User: The target is a PRC-barrel domain containing protein from Methanomicrobia.

Target sequence: MRGIKEMREGRMFAQKLSYKEVLDSEGREMGVLYNIVVDAKTGILTELVIKPASELDTSGFKKENDYILIPFDAVKSVRDVIVLDSEKIKTRA

Starting antibody Fv, with heavy (HC) and light (LC) chains each numbered sequentially: VH: QVQLVQSGAEVKKPGASVKVSCKASGYTITRYLTGWFRQAPGQGLEWIGDINLKFDLSNYNEIFKGKATMTADTSTNTAYMELSSLRSEDTAVYYCSRRTSDLTEVYWGQGTLVTVSS VL: DIQMTQRPDSLSASVGDRVTMSCKSSQSLYFLLFGRNELTWYQQKPGQPPKLLIYWASNRASGVPDRFSGSGSGTDFTFTISSLQPEDIATYYCQNVLFIPATFGQGTKVEIK

Here is the predicted structure of the unmutated complex.
């Protein structure tokens, strides 16, 4: 049996901002925020867990199951929607 | 006016299943979170999970994964929770709740007593 | 899982008394992005569903009398009834609403002497 995200040592999940729409800096739809990953030792928010929009090409993102993981420091603003800094959402080295 | 009306009390034998309904009125269930909770007799509250029906996303308390399944019928504006493989320790009052995401408004159903006895 | 510990388990006080109870979480509930603590307090009278009293640790929900208040930050929270009334006989629960699972404290039962 598999939950939506398997609990890993040192990680917790925060259910805040859940279900807000997520956009990149150019206003393009990324998807919907599902949960936020938290480092259990420090309490630092580390990643957004996003259900990607059906039209989004996810090939360049860190993934876990059907979700993409975006560094939390990519959050540019939070209002009715979450806007990400396009420069910080890239996972390519 | 927001109202959540739950199905009536159930008595079940160990190993059976039960499906609790939560009929919502005064709002559309796809626009708010629906939460599920339980409370064993004389005990505290436990969070089972919540579901966002607009995006078909849910979170379960890990101890209820495989035990509880949250669903809905949007055509009847009714949420459901099914409990499987019932055991005597599943005897509790089960509540549904409509919640804003920031939890500044919370409405509760009246509760459904599920009794599991041999 | 995040633990929520309430103290005391029960208390008995007279009408008009100031009643105080604590709730401690095993992880900070301070959500830095919004600058608020994601902790709620509920009242549950016998035979009734819970009722939301306090959200964000210190904000009274609509229609809640001002004798009810919450305070605290991070891991340590306090709920106070400034002048206990007969209708306040209930069990009071805190809940973590930041982390999954959204655990409750075990409750503090308030009785009248």
């Amino acid at each position: 049996m598999r939950g939506i995200k398997e609990m890993r040592e040192g990680r917790m999940f925060a259910q805040k901002l859940s279900y807000k729409e997520v956009l990149d800096s150019e206003g393009r739809e990324m998807g919907v925020l599902y949960n936020i990953v938290v480092d259990a030792k420090t309490g630092i928010l580390t990643e957004l867990v996003i259900k990607p929009a059906s039209e989004l090409d996810t090939s360049g993102f860190k993934k876990e199951n059907d979700y993409i993981l975006i560094p939390f420091d990519a959050v540019k603003s939070v209002r009715d929607v979450i806007v990400l800094d396009s420069e910080k959402i890239k996972t390519r080295a | 006016q927001v109202q959540l009306v739950q199905s009536g009390a159930e008595v079940k034998k160990p190993g059976a299943s039960v499906k609790v309904s939560c009929k919502a009125s005064g709002y559309t269930i796809t626009r708010y979170l629906t939460g599920w909770f339980r409370q064993a007799p004389g005990q505290g509250l436990e969070w089972i999970g919540d579901i966002n029906l607009k995006f078909d996303l849910s979170n379960y308390n890990e101890i209820f994964k495989g035990k509880a399944t949250m669903t809905a019928d949007t055509s009847t504006n009714t949420a459901y929770m099914e409990l499987s493989s019932l055991r005597s320790e599943d005897t509790a009052v089960y509540y549904c709740s409509r919640r804003t995401s920031d939890l500044t408004e919370v409405y509760w159903g009246q509760g459904t007593l599920v009794t599991v006895s041999s | 899982d995040i633990q929520m510990t309430q103290r005391p388990d029960s208390l008995s006080a007279s009408v008009g008394d100031r009643v105080t109870m604590s709730c401690k979480s095993s992880q900070s509930l301070y959500f830095l992005l919004f600058g608020r603590n994601e902790l709620t307090w509920y009242q549950q009278k016998p035979g009734q569903p819970p009722k939301l009293l306090i959200y964000w640790a210190s904000n009274r929900a609509s229609g809640v009398p001002d004798r009810f208040s919450g305070s605290g930050s991070g891991t340590d929270f306090t709920f106070t009834i400034s002048s206990l009334q007969p209708e306040d006989i209930a069990t009071y629960y805190c809940q973590n609403v930041l982390f999954i699972p959204a655990t409750f404290g075990q409750g503090t039962k308030v009785e009248i002497k």

Advisor: All structures and outcomes here are computed predictions, not laboratory measurements.

User: What does LC Gln27Val + LC Glu38Asp do?

Advisor: Both sit in CDR-L1. Gln27 touches target Met12 and hydrogen-bonds to the target's Ala40 backbone, while Glu38 forms a salt bridge with target Lys16. Predicted binding is improved, making this mutant the current lead. Asp38 keeps the bridge, Val27 has no stable contact, and LC Ile2 reaches Met12. These contacts do not clearly explain the gain.

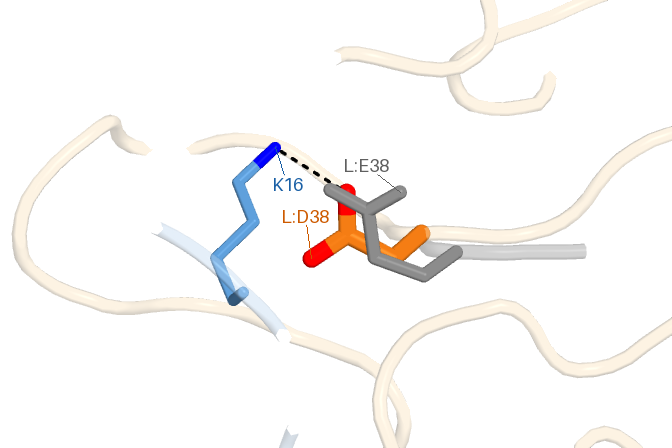
LC Glu38Asp beside target Lys16, with the old side chain gray, the new one orange and the target blue. Here and below, any dashes link polar atoms that lie close in one sampled model; a bond that most other predictions lack is treated as absent in the text.

User: And HC Asp50Tyr + LC Phe99Tyr?

Advisor: Asp50, in CDR-H2, grazes target Gln15 and Tyr19. Phe99, in CDR-L3, rests against target Met12, Ala14 and Val38. The result is a large predicted loss, with no reliable binding arrangement. A hydroxyl may suit that nonpolar patch poorly, or a ring may crowd position 50.

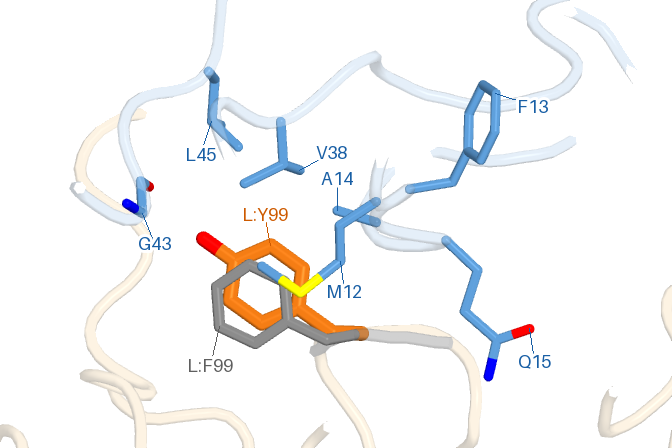
LC Phe99Tyr, overlaid on the earlier pose, near target Met12, Ala14 and Val38.

User: What about LC Phe99Leu alone?

Advisor: This removes the ring from the same patch. Predicted binding is much weaker, and placement is uncertain. Leucine is also hydrophobic, so the ring's size and flat shape probably matter.

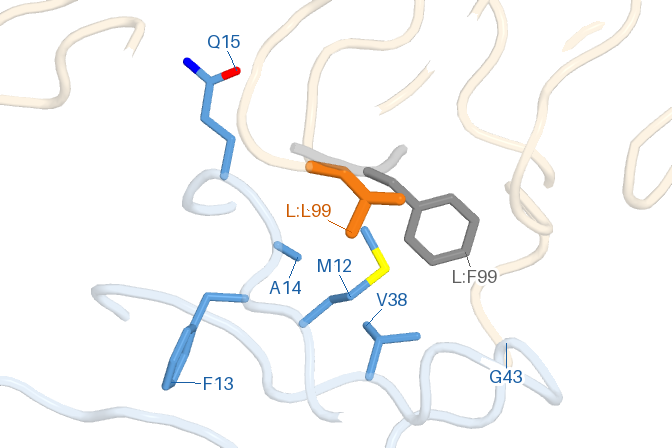
LC Phe99Leu with target Met12, Ala14 and Val38.

User: How does HC Leu33Phe fare?

Advisor: Leu33, in CDR-H1, lies against target Tyr19. The mutant underperforms badly in silico and has no dependable pose. With HC Asn52, Phe55 and Leu57 also surrounding that tyrosine, there may be little room for a ring.

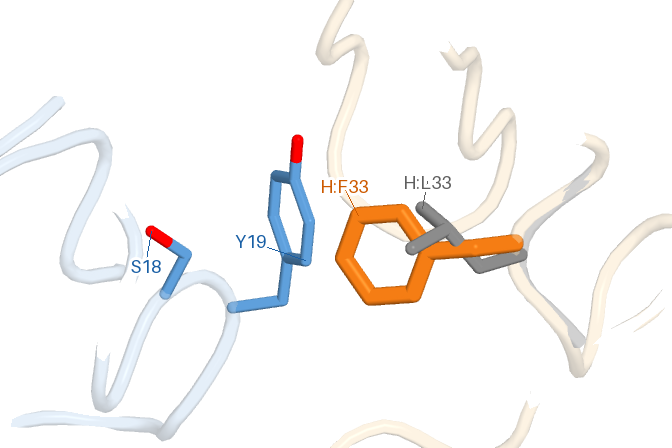
HC Leu33Phe, overlaid on the earlier pose, beside target Ser18 and Tyr19.

User: And HC Leu57Gln + LC Ile100Lys?

Advisor: Leu57, in CDR-H2, contacts target Tyr19, Tyr34, Lys51 and Tyr67. Ile100, in CDR-L3, touches target Phe13 and Gln15, and shares a backbone hydrogen bond with Phe13. The pair is predicted to be very harmful, leaving the complex poorly defined. Both edits put polar groups where hydrocarbon meets aromatic residues, so either could be responsible.

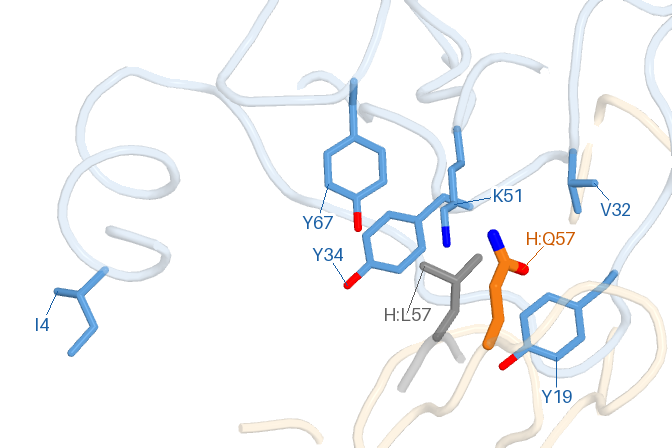
HC Leu57Gln among target Tyr19, Tyr34, Lys51 and Tyr67.

User: What happens with HC Phe55Tyr + HC Leu57Ser?

Advisor: Phe55 covers target Tyr19 and Val32, and its backbone hydrogen-bonds to target Lys51. Leu57 sits nearby among the target's tyrosines. Predicted binding is sharply reduced, without a trustworthy pose. Serine probably leaves a gap, though the hydroxyl at 55 could also contribute.

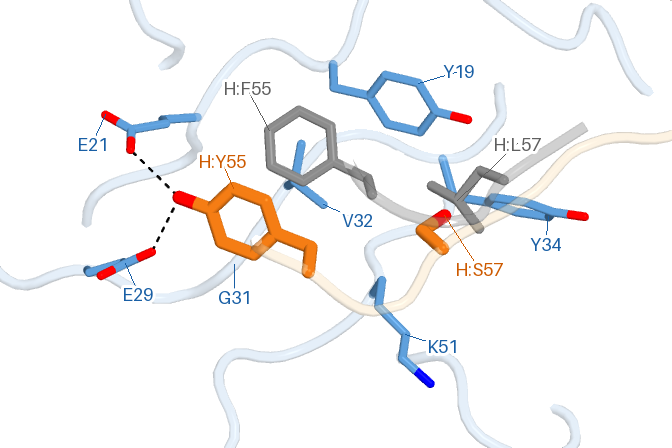
HC Phe55Tyr + HC Leu57Ser near target Tyr19, Val32, Tyr34 and Lys51.

User: What about LC Phe31Tyr?

Advisor: Phe31, in CDR-L1, nestles against target loop residues Lys16, Leu17 and Leu45. The edit brings a large predicted loss and no settled arrangement. The added hydroxyl may lack space or a hydrogen-bond partner among the leucines.

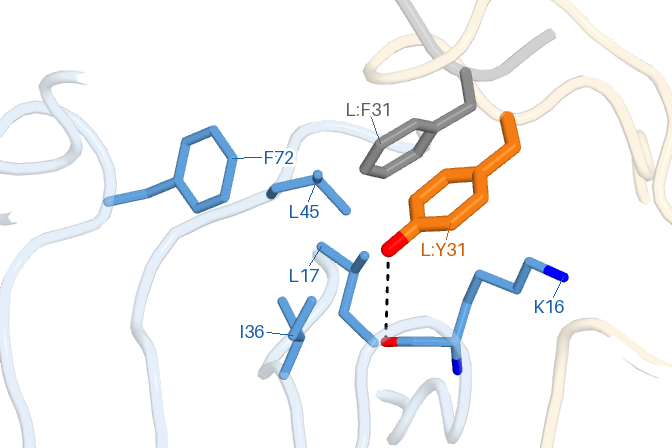
LC Phe31Tyr with target Lys16, Leu17, Ile36 and Leu45.

User: And HC Asp50Tyr + LC Phe31Ile?

Advisor: Asp50 brushes target Gln15 and Tyr19, and Phe31 occupies the leucine-lined site. Predicted binding is far weaker, and the pose is unresolved. Isoleucine may underfill that site, but Tyr50 also appears in an earlier large loss, so the cause is ambiguous.

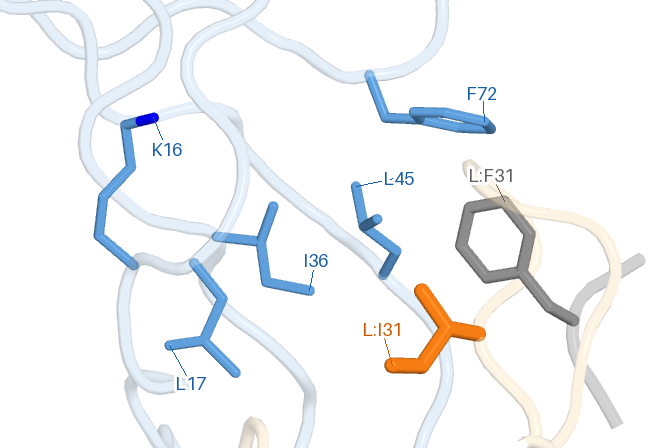
LC Phe31Ile with target Lys16, Leu17, Ile36 and Leu45.

User: How about HC Leu57Met + LC Leu98Tyr?

Advisor: Leu57 meets target Lys51 and the tyrosine cluster. Leu98, in CDR-L3, touches target Lys16 and makes a backbone hydrogen bond with target Gln15. This mutant outperforms in silico and becomes the current lead.

The pose moves. Met57 retains Tyr19, Tyr34 and Lys51, while Tyr98 spans target Ala14, Lys16 and Val38. LC Leu33 gains target Leu17 and Leu45, although HC Phe55 loses its hydrogen bond. Broader nonpolar packing plausibly helps, but neither edit can be credited separately.

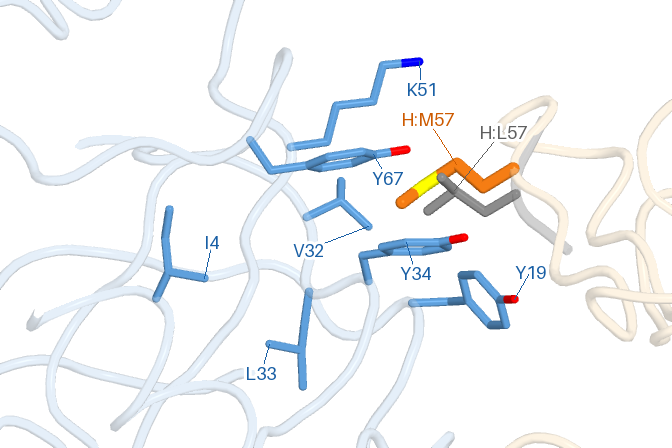
HC Leu57Met among target Tyr19, Tyr34, Lys51 and Tyr67.

User: What does HC Leu33Ile + LC Phe99Leu do?

Advisor: HC Leu33 contacts target Tyr19, and Phe99 now touches target Met12 and Val38. Predicted binding is greatly reduced, with no credible placement. Phe99Leu alone has that effect on an earlier lead, so this says little about Ile33.

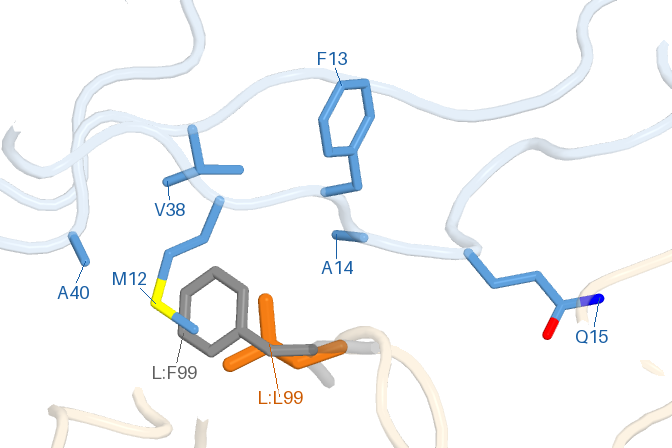
LC Phe99Leu, overlaid on the earlier pose, near target Met12, Ala14 and Val38.

User: And LC Asp38Glu?

Advisor: Asp38 pairs with target Lys16, and the edit restores the starting residue. It gives a predicted gain and is carried forward. The salt bridge persists, LC Tyr98 forms a backbone hydrogen bond with target Gln15, and LC Arg36 no longer sits near the like-charged Lys16. The longer acid may position that lysine better in this shifted pose.

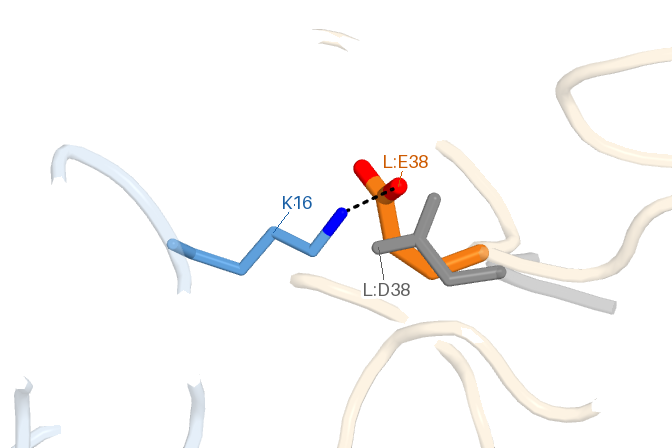
LC Asp38Glu beside target Lys16.

User: What about HC Ser58Met + LC Phe99Val?

Advisor: Ser58, in CDR-H2, hydrogen-bonds through its backbone to target Tyr34, and Phe99 covers target Met12, Ala14 and Val38. The mutant falls far behind the current lead in silico. The binder shifts, Met58 has no lasting contact, and Val99 touches target Gln15 instead. Losing the ring is a likely cause, though Met58 may contribute.

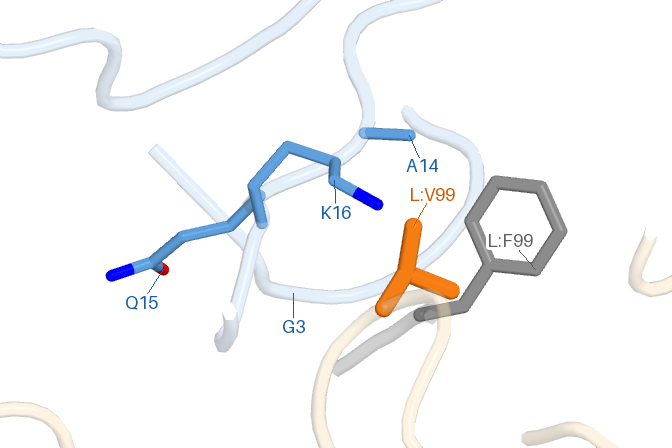
LC Phe99Val, with the old binder overlaid on the new pose, near target Ala14, Gln15 and Lys16.

User: And HC Asn59Asp + LC Leu33Val?

Advisor: Asn59, in CDR-H2, touches target Gln15 and hydrogen-bonds to target Tyr34 and Asn35. LC Leu33, in CDR-L1, contacts target Leu17, Leu45 and Phe72. Together the edits are predicted to be strongly harmful. Asp59 keeps those hydrogen bonds and adds another to Gln15, while Val33 trades the leucines for target Val78, retaining Phe72. Partly burying a charge or losing the leucine packing could explain it.

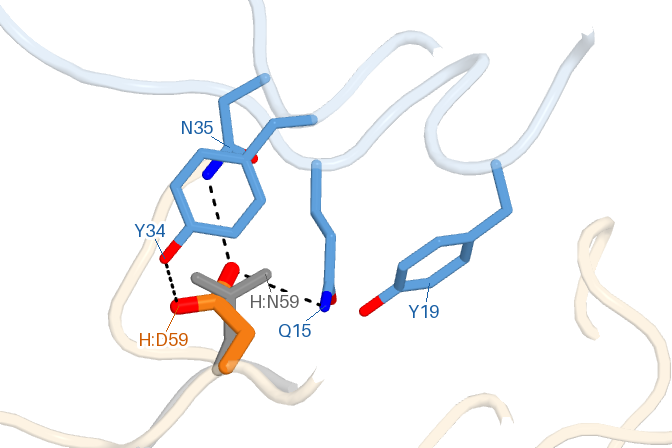
HC Asn59Asp with target Gln15, Tyr34 and Asn35.

User: How does HC Asp56Tyr + LC Leu32Ile fare?

Advisor: Asp56, in CDR-H2, has no consistent target contact. Leu32, in CDR-L1, leans on target Gly43 and Ile44. Predicted binding is stronger, and this becomes the current lead. Tyr56 also lacks steady contact, Ile32 only skims target Gly43, Ile44 and Leu45, and LC Val27 now reaches target Met12. The contacts offer no clear explanation.

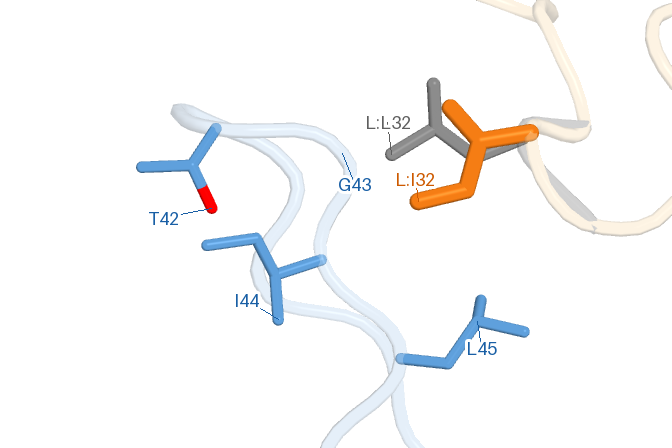
LC Leu32Ile beside target Gly43, Ile44 and Leu45.

User: What about LC Phe99Arg?

Advisor: Phe99 still lies on target Met12, Ala14 and Val38. The predicted loss is large. Arg99 keeps only Ala14, and the binder repositions, breaking the HC hydrogen bonds to target Tyr34. A charged group probably cannot replace the ring on this nonpolar surface.

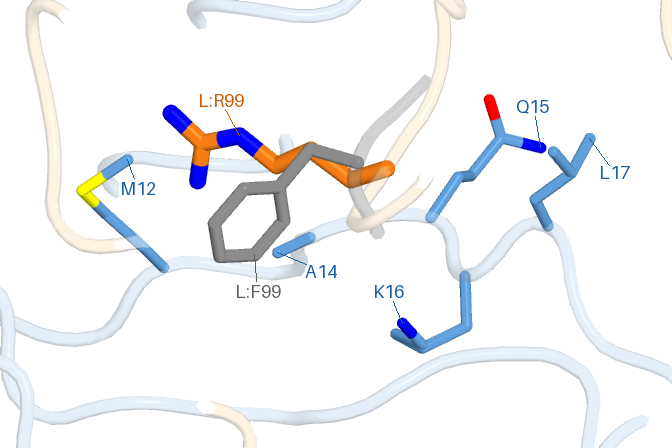
LC Phe99Arg, with the old binder overlaid on the new pose, near target Met12, Ala14 and Gln15.

User: And HC Met57Leu + LC Phe31Ile?

Advisor: Met57 contacts target Tyr19, Tyr34 and Lys51, while Phe31 meets target Lys16, Leu17, Ile36 and Leu45. Predicted binding is much weaker. Leu57 preserves methionine's contacts, but Ile31 holds none steadily, and LC Val97 loses its backbone hydrogen bond to Lys16. That suggests the missing ring is the problem, although no mutant isolates Phe31Ile.

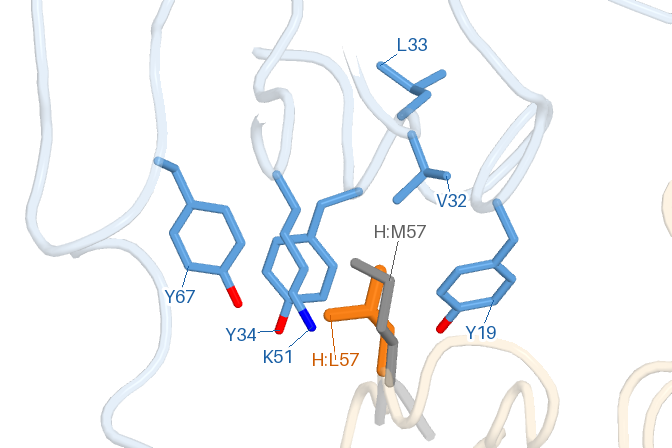
HC Met57Leu among target Tyr19, Tyr34 and Lys51.

User: Which design is best overall, and what does this target want?

Advisor: The best carries HC Asp56Tyr + HC Leu57Met + LC Gln27Val + LC Leu32Ile + LC Leu98Tyr. Its predicted binding is far stronger than the start's, with a confidently modelled interface.

Final sequence: VH: QVQLVQSGAEVKKPGASVKVSCKASGYTITRYLTGWFRQAPGQGLEWIGDINLKFYMSNYNEIFKGKATMTADTSTNTAYMELSSLRSEDTAVYYCSRRTSDLTEVYWGQGTLVTVSS VL: DIQMTQRPDSLSASVGDRVTMSCKSSVSLYFILFGRNELTWYQQKPGQPPKLLIYWASNRASGVPDRFSGSGSGTDFTFTISSLQPEDIATYYCQNVYFIPATFGQGTKVEIK

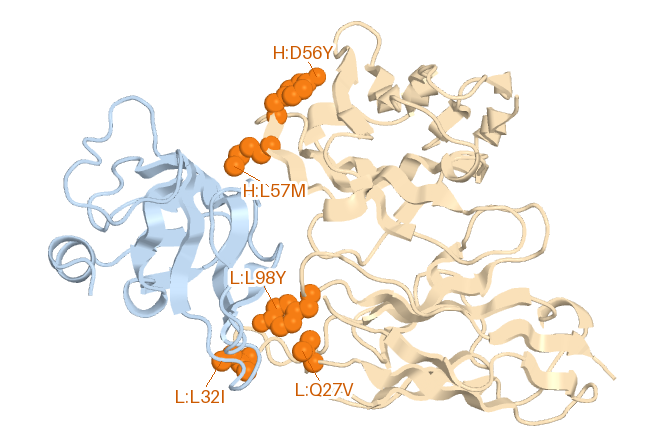
The final complex, with the target pale blue, the binder pale orange and side chains differing from the start as orange spheres.

The predictions favor phenylalanine at LC 99, against target Met12, Ala14 and Val38, and at LC 31, against target Leu17, Ile36 and Leu45. Every mutant replacing either fares much worse. LC Tyr98, Leu33 and Ile100 extend the packing, and LC Glu38 supplies an acid for target Lys16.

Around target Tyr19 and Tyr34, the predictions favor hydrophobic side chains: HC Leu33, Phe55, and methionine or leucine at 57. The HC Ser58 backbone and neutral Asn59 provide hydrogen bonds alongside them.

They argue against leucine or arginine at LC 99, tyrosine at LC 31 and phenylalanine at HC 33. On the weaker evidence of paired edits, they also disfavor polar residues at HC 57 and tyrosine at HC 50.